Scientist: A methionine sits on a strand of the target, with acidic residues nearby on either side. The target is a DUF2283 domain-containing protein from unclassified Planctomycetota, possibly one domain of it, and the binder is a nanobody.

Target: MDKTLKEIYELVSHFIKLPETKMWIDYDKEADVLYINFKRPQKATDSEMLDNGVLLRYKNDELVGITILEASKR

Starting binder: QVQLVESGGGVVQTGDSLMLSCTVSGHIPNVAALGWFRQTPRKQREFVAAIVVSDGETIYGNSVKGRFTVSRDNAKNMVYLRMNSLKPEDTAVYFCAVGLETKSPYAYLLNPKYWGQGTQVTVSS

Numbering runs sequentially along each chain, without an antibody scheme. How do they meet?

Colleague: All structures and binding effects here are model predictions, not experimental findings. That methionine, target Met49, touches binder Phe47 and Leu109. The binder's CDR2 and adjoining framework pair backbones with target Thr45, Ser47 and Met49, while CDR3 reaches target Glu30, Tyr35, Leu55 and Leu69. Each design is compared with the best so far, the baseline.

Scientist: Binder Ile59 touches target Ser47, Pro105 hydrogen-bonds through its backbone to target Tyr35, and Leu110 rests against target Leu69 and Glu70. Should we expect I59T/P105F/L110E to help?

Colleague: No, expect a large decline, with no reliable pose. Glutamate may be repelled by target Glu70, though any of the edits could be responsible.

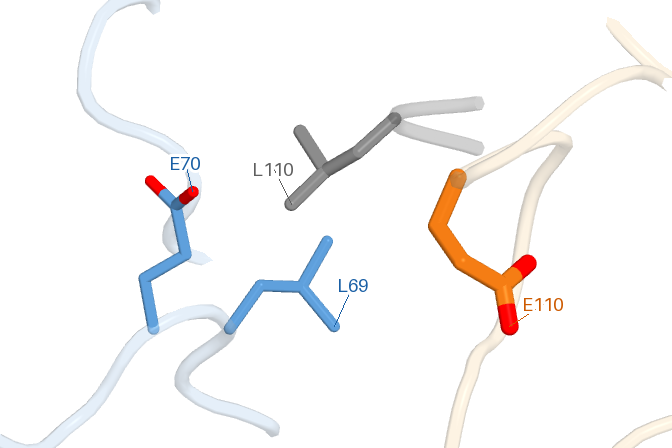
L110E laid onto the earlier pose near target Leu69 and Glu70, with the old side chain gray, the new orange and target residues blue. These views use one predicted model apiece and draw its polar contacts as dashes; the text counts only contacts that most of the models share.

Scientist: Binder Lys103 forms a salt bridge with target Glu30, and Tyr106 lies against target Leu55, Arg57 and Thr67. Is binding preserved with K103N/Y106G?

Colleague: No, predicted binding is reduced. The pose is uncertain, but asparagine lacks the charge for that bridge, and glycine may loosen the loop.

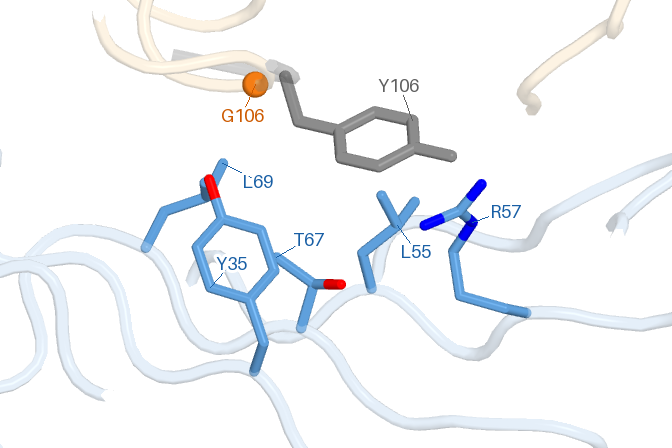
Y106G beside target Leu55, Arg57 and Thr67.

Scientist: What would you anticipate from L34M/T58R/K103R? Binder Leu34 has no steady target contact, Thr58 pairs backbones with target Thr45 and Ser47, and Lys103 bridges to target Glu30.

Colleague: A predicted improvement, making this the baseline. Binder Arg58 keeps the pairing and bridges to target Asp46, which binder Lys65 releases. Binder Arg103 adds packing to its bridge, and binder Glu57 gains a bridge to target Arg57. Arginine's reach and charge probably suit these acidic partners, though no edit is isolated.

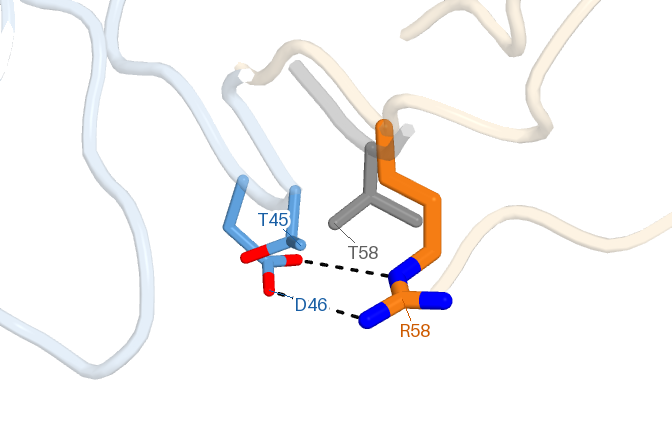
T58R beside target Thr45 and Asp46.

Scientist: Binder Tyr106 now touches target Tyr35, Leu55 and Thr67 and hydrogen-bonds to target Arg57. Binder Leu109 touches target Met49, Leu55 and Leu69. Tell me if Y106L/L109M compromises binding.

Colleague: No, predicted binding is about the same, and the baseline stays. The leucine keeps target Leu55 and Thr67, and the methionine keeps target Met49 and Leu69, suggesting that the tyrosine's hydrogen bond is dispensable.

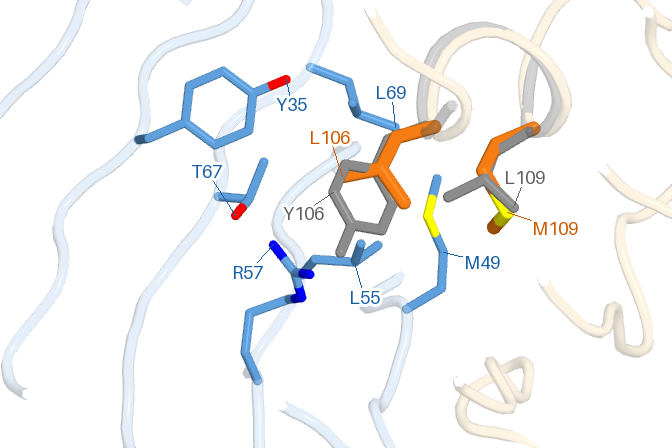
Y106L/L109M among target Met49, Leu55, Thr67 and Leu69.

Scientist: Would R58T/Y106I improve things? Binder Arg58 bridges to target Asp46, and Tyr106 covers the patch around target Leu55.

Colleague: No, expect a decline. The isoleucine touches target Leu55 and Leu69. The threonine keeps the backbone pairing but loses the bridge, which may account for part of the cost.

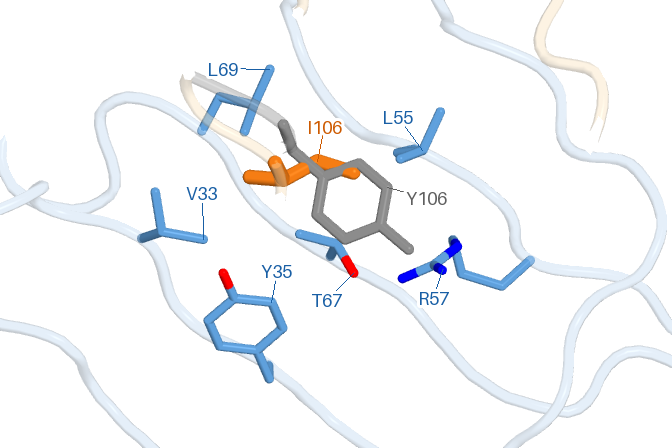
Y106I beside target Tyr35, Leu55 and Leu69.

Scientist: Binder Asp55 grazes target Lys43, Glu57 meets target Ala44, Ser47 and Arg57, and Leu109 sits against the target's Met49 patch. Does binding survive D55E/E57L/L109G?

Colleague: It's predicted to fall sharply, and no dependable pose emerges. Leucine cannot make glutamate's polar bonds and glycine removes hydrophobic bulk, so either could matter.

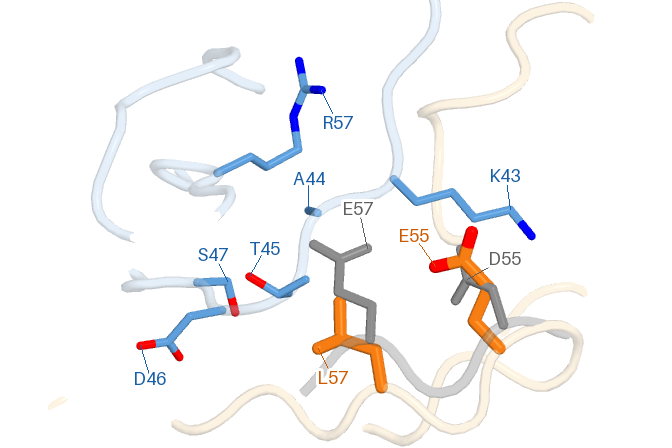
D55E/E57L near target Lys43, Ser47 and Arg57.

Scientist: What outcome do you anticipate for E57D/Y106A? Binder Glu57 bonds to target Ser47 and Arg57, and Tyr106 touches target Tyr35, Leu55, Arg57 and Thr67.

Colleague: Essentially no predicted change, so the baseline stands. Aspartate keeps both bonds and adds one to the backbone of target Asp46. Alanine touches target Leu69, while binder Ile59 gains target Met49 and Leu55, perhaps offsetting the missing ring.

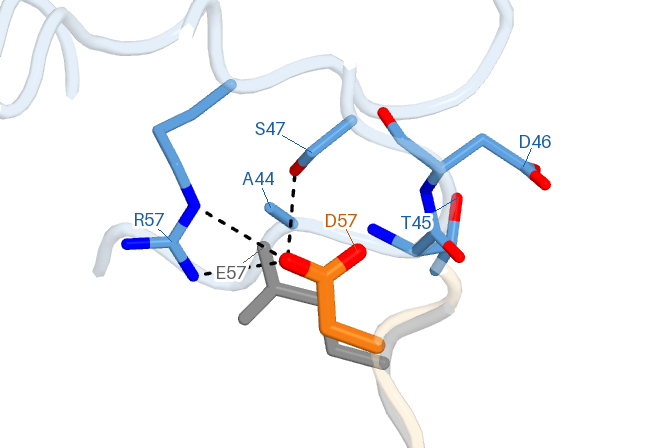
E57D beside target Asp46, Ser47 and Arg57.

Scientist: Binder Gly56 skims target Thr45, and Leu110 contacts target Leu69 and Glu70. Does G56R/L110M compromise binding?

Colleague: No, modelled binding is intact but no better, so neither edit is kept. The arginine still only skims the target. Methionine retains target Leu69, plausibly as a flexible hydrophobic substitute for leucine.

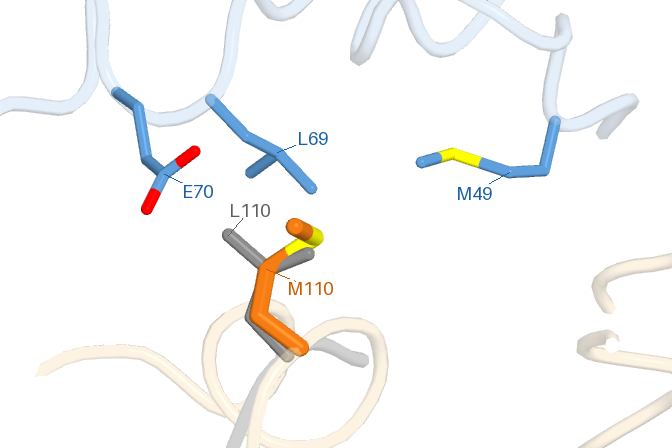
L110M near target Met49, Leu69 and Glu70.

Scientist: Binder Glu57, Arg58 and Arg103 bridge to target Arg57, Asp46 and Glu30, respectively. Should E57D/R58K/R103S improve the binder?

Colleague: No, a decline is expected. Aspartate keeps its bridge, but lysine loses both the bridge and the backbone bond to target Thr45, and serine only brushes the target's Glu30 loop. Replacing the arginines is the likelier cause.

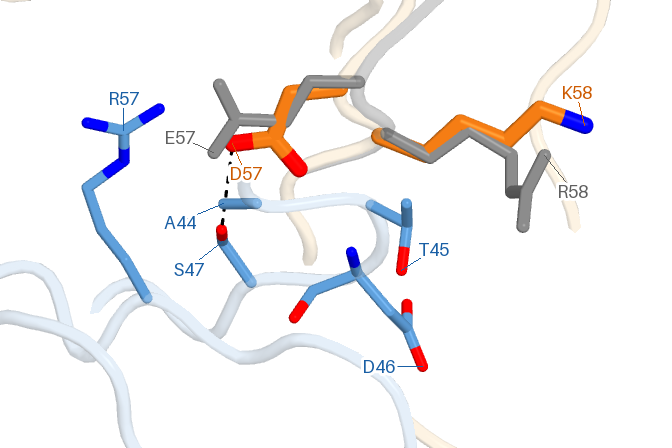
E57D/R58K beside target Thr45, Asp46 and Arg57.

Scientist: Is binding preserved in I59F/R103E/L109G? Binder Ile59 touches target Ser47, Arg103 pairs with target Glu30, and Leu109 contacts target Met49, Leu55 and Leu69.

Colleague: No, it's greatly reduced in the prediction, with no trustworthy pose. Crowding by phenylalanine, repulsion from target Glu30 and lost hydrophobic packing are all candidates.

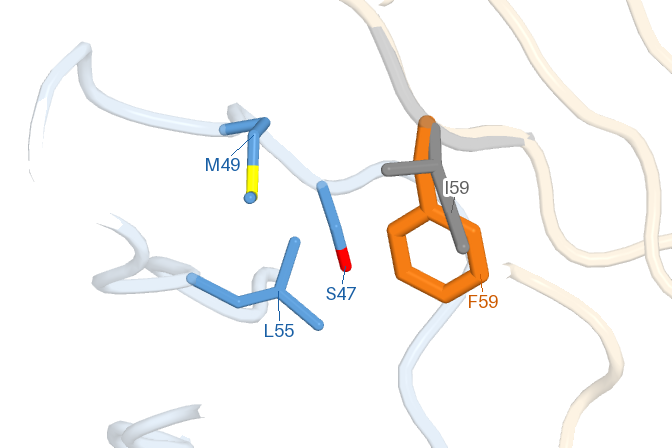
I59F laid onto the earlier pose near target Ser47, Met49 and Leu55.

Scientist: Binder Val52 and Tyr108 have no steady partners on the target, while Arg58 bridges to target Asp46. What would V52P/R58K/Y108F do?

Colleague: I'd expect a decline. Lysine keeps the backbone pairing but again misses the bridge, so positive charge alone seems insufficient. The other two stay off the target, though proline might distort CDR2.

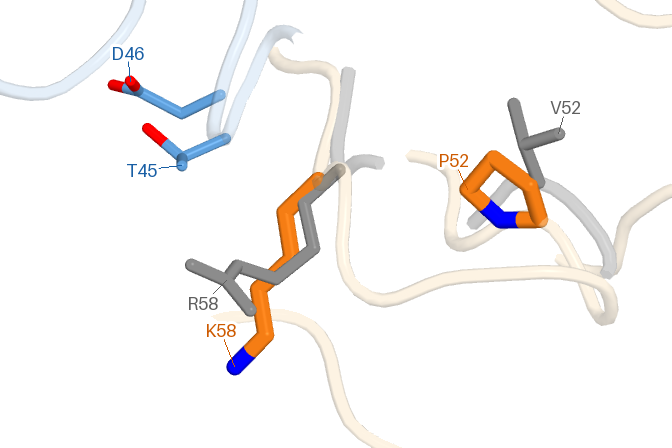
V52P/R58K with target Thr45 and Asp46.

Scientist: Tell me whether E57Y/L110Q compromises binding. Binder Glu57 meets target Ala44, Ser47 and Arg57, and Leu110 meets target Leu69 and Glu70.

Colleague: Yes, predicted binding suffers. Glutamine keeps both neighbours, and tyrosine spreads along target Ala44 to Ser47 without the bridge to target Arg57. Binder Arg58 loses its backbone pairing and bridge. The ring may displace the strand, outweighing bonds gained elsewhere.

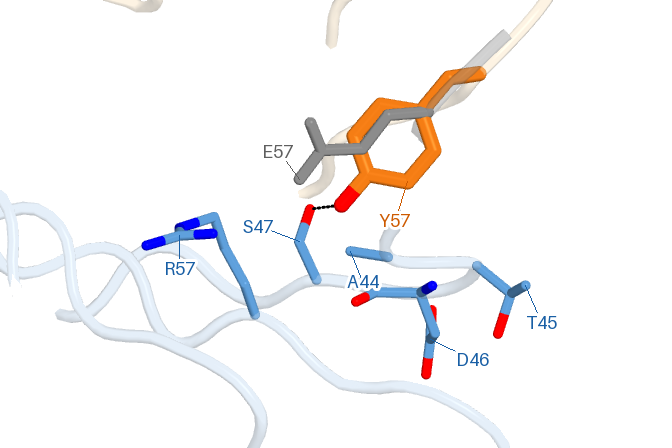
E57Y alongside target Ala44, Thr45, Asp46 and Ser47.

Scientist: Binder Arg58 bridges to target Asp46, and Ala107 has no steady target contact. Should we expect a gain from R58T/A107L?

Colleague: Yes, improvement is expected, and this becomes the baseline. Threonine keeps only the backbone pairing, and leucine grazes target Ala31, Val33 and Leu69. Binder Ser104 and Pro105 gain hydrogen bonds to target Asp28 and Tyr35, while binder Glu57 and Tyr106 lose their bonds to target Arg57. The leucine may reseat CDR3, but its own light contacts don't explain the gain.

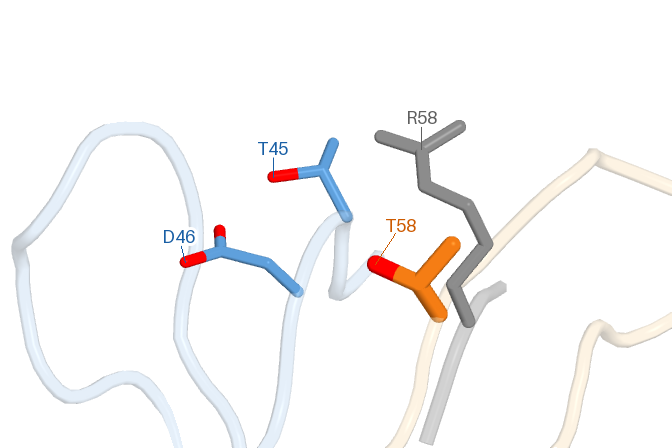
R58T beside target Thr45 and Asp46.

Scientist: Binder Asp55 now bridges to target Lys43, and Ile59 touches target Ser47. Does D55Q/I59S preserve binding?

Colleague: No, computed binding is reduced. Glutamine loses the bridge. Serine hydrogen-bonds to target Ser47, but binder Glu57 stops doing so, and binder Leu110 leaves target Leu69. The new bond apparently cannot repay those losses.

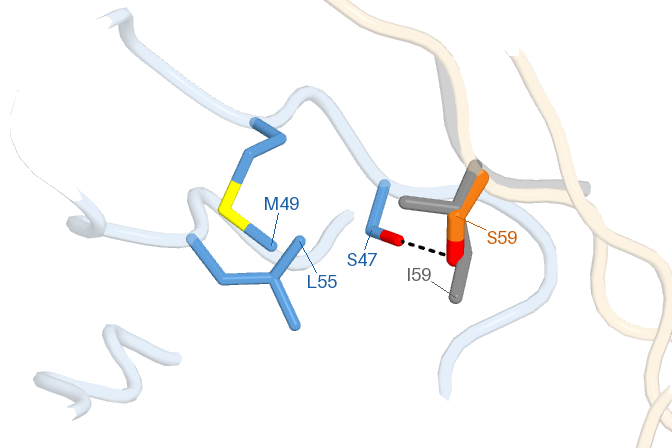
I59S near target Ser47, Met49 and Leu55.

Scientist: What would you anticipate from T58R/G99F? Binder Thr58 pairs with the backbone of target Thr45 and Ser47, and Gly99 has no lasting target contact.

Colleague: An improvement in predicted binding, and a new baseline. Arginine restores the bridge to target Asp46, a plausible contributor, although binder Arg103 loses one to target Asp28. Phenylalanine makes no steady target contact, so any help from it is probably indirect.

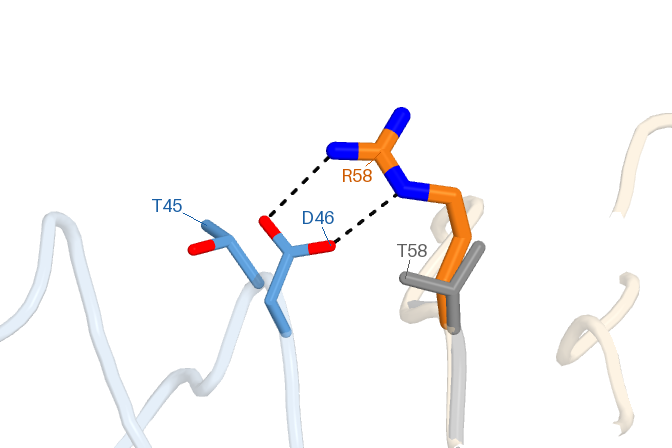
T58R with target Thr45 and Asp46.

Scientist: Binder Glu57 touches target Ala44 and Thr45 and hydrogen-bonds to target Ser47. Binder Leu110 lies on target Leu69 and Glu70. Is E57L/L110K harmful to binding?

Colleague: Yes, severely, by prediction. Lysine gains a bridge to target Glu70, but leucine loses the hydrogen bond, and binder Arg58 loses its backbone bond to target Thr45. Weakened strand pairing may outweigh the added charge pair.

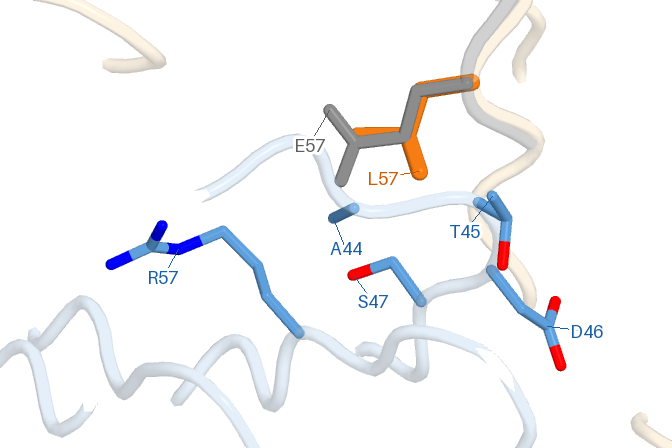
E57L beside target Ala44, Asp46 and Ser47.

Scientist: Binder Glu57 and Ile59 both meet target Ser47, and Leu109 touches target Met49. Would E57I/I59L/L109Q be an improvement?

Colleague: No, expect a steep decline. With the pose unresolved, I can only suspect the lost hydrogen bond at binder position 57, or a polar amide facing target Met49.

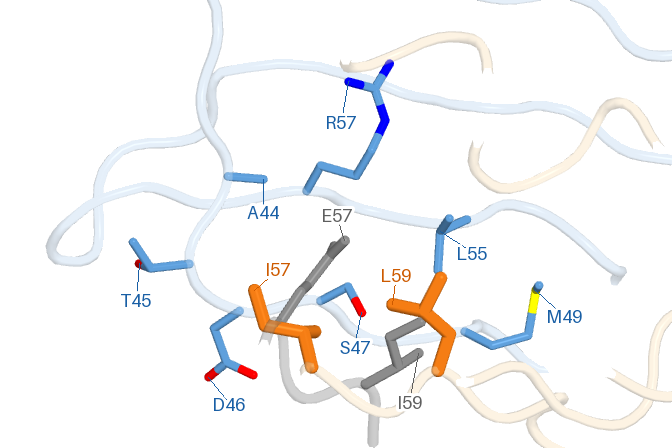
E57I/I59L near target Ser47, Met49 and Leu55.

Scientist: Binder Ser104 hydrogen-bonds to target Asp28, and Leu110 covers target Leu69 and Glu70. Is binding retained with S104G/L110N?

Colleague: No, it's predicted to be far weaker. Glycine merely brushes target Tyr35, and asparagine hardly reaches the leucine's partners. Binder Arg103 regains its bridge to target Asp28, but CDR3 probably loses more support than it gains.

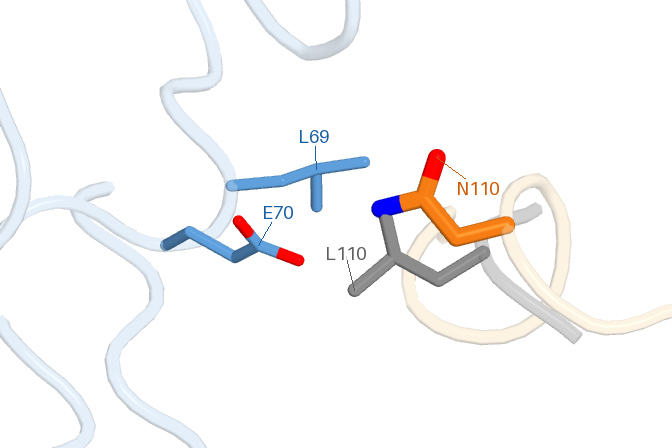
L110N beside target Leu69 and Glu70.

Scientist: What do you expect from R58T/L109I/L110F? Binder Arg58 bridges to target Asp46, Leu109 touches target Met49, and Leu110 touches target Leu69 and Glu70.

Colleague: A large predicted decline. Isoleucine keeps target Met49 and phenylalanine keeps target Leu69, but the bridge and the contact with target Glu70 go. Shape may matter as well as hydrophobicity, though the contacts don't fully explain so large a drop.

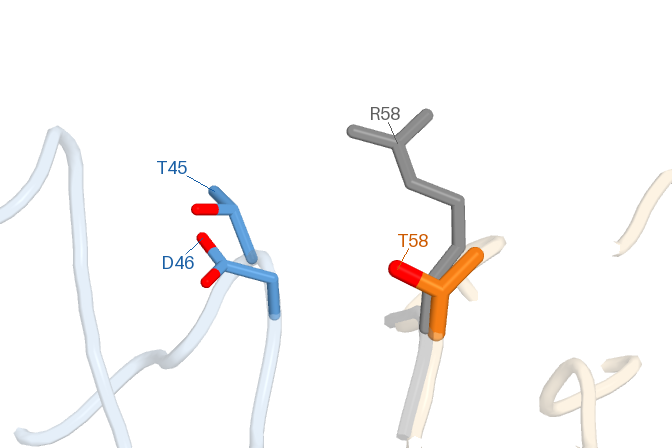
R58T with target Thr45 and Asp46.

Scientist: Which design comes out best overall?

Colleague: The one carrying L34M/T58R/G99F/K103R/A107L. It is predicted to bind far better than the start, with a confidently modelled interface.

Final binder: QVQLVESGGGVVQTGDSLMLSCTVSGHIPNVAAMGWFRQTPRKQREFVAAIVVSDGERIYGNSVKGRFTVSRDNAKNMVYLRMNSLKPEDTAVYFCAVFLETRSPYLYLLNPKYWGQGTQVTVSS

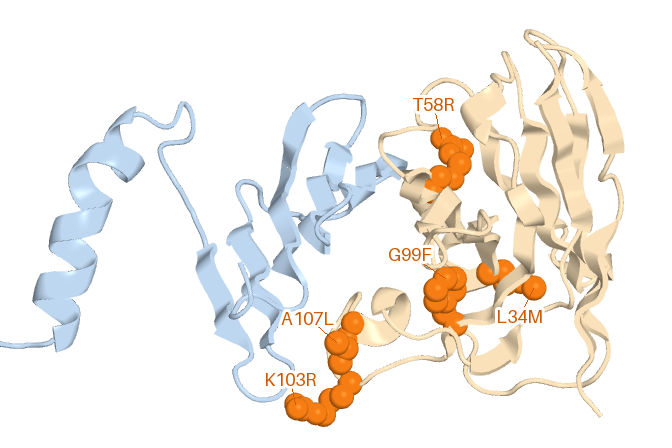
The final complex, with the target pale blue, the binder pale orange and side chains that differ from the start as orange spheres.

Scientist: So what does this target want from a binder?

Colleague: The predictions favor backbone pairing of binder positions 58, 60 and 62 with target Thr45, Ser47 and Met49, flanked by complementary charges: binder Asp55 for target Lys43, Arg58 for target Asp46, Lys65 for target Glu48, and Arg103 for target Glu30. In the binder, threonine is workable at 58, while lysine misses the bridge. Position 57 does best with an acid that hydrogen-bonds to target Ser47, and 59 with isoleucine.

In CDR3, they favor Ser104 and Pro105 facing target Asp28 and Tyr35, and leucine or methionine at 109 and 110 against target Met49 and Leu69. Binder position 106 tolerates leucine or alanine. Binder Met34, Phe99 and Leu107 arrive in improved designs, but their separate worth is unknown.

Since edits always come in groups, the warnings are inferences too. The predictions disfavor hydrophobic or aromatic residues at binder position 57, losing the positive charge at 103, glycine at CDR3 contacts, and polar or charged side chains at 109 and 110.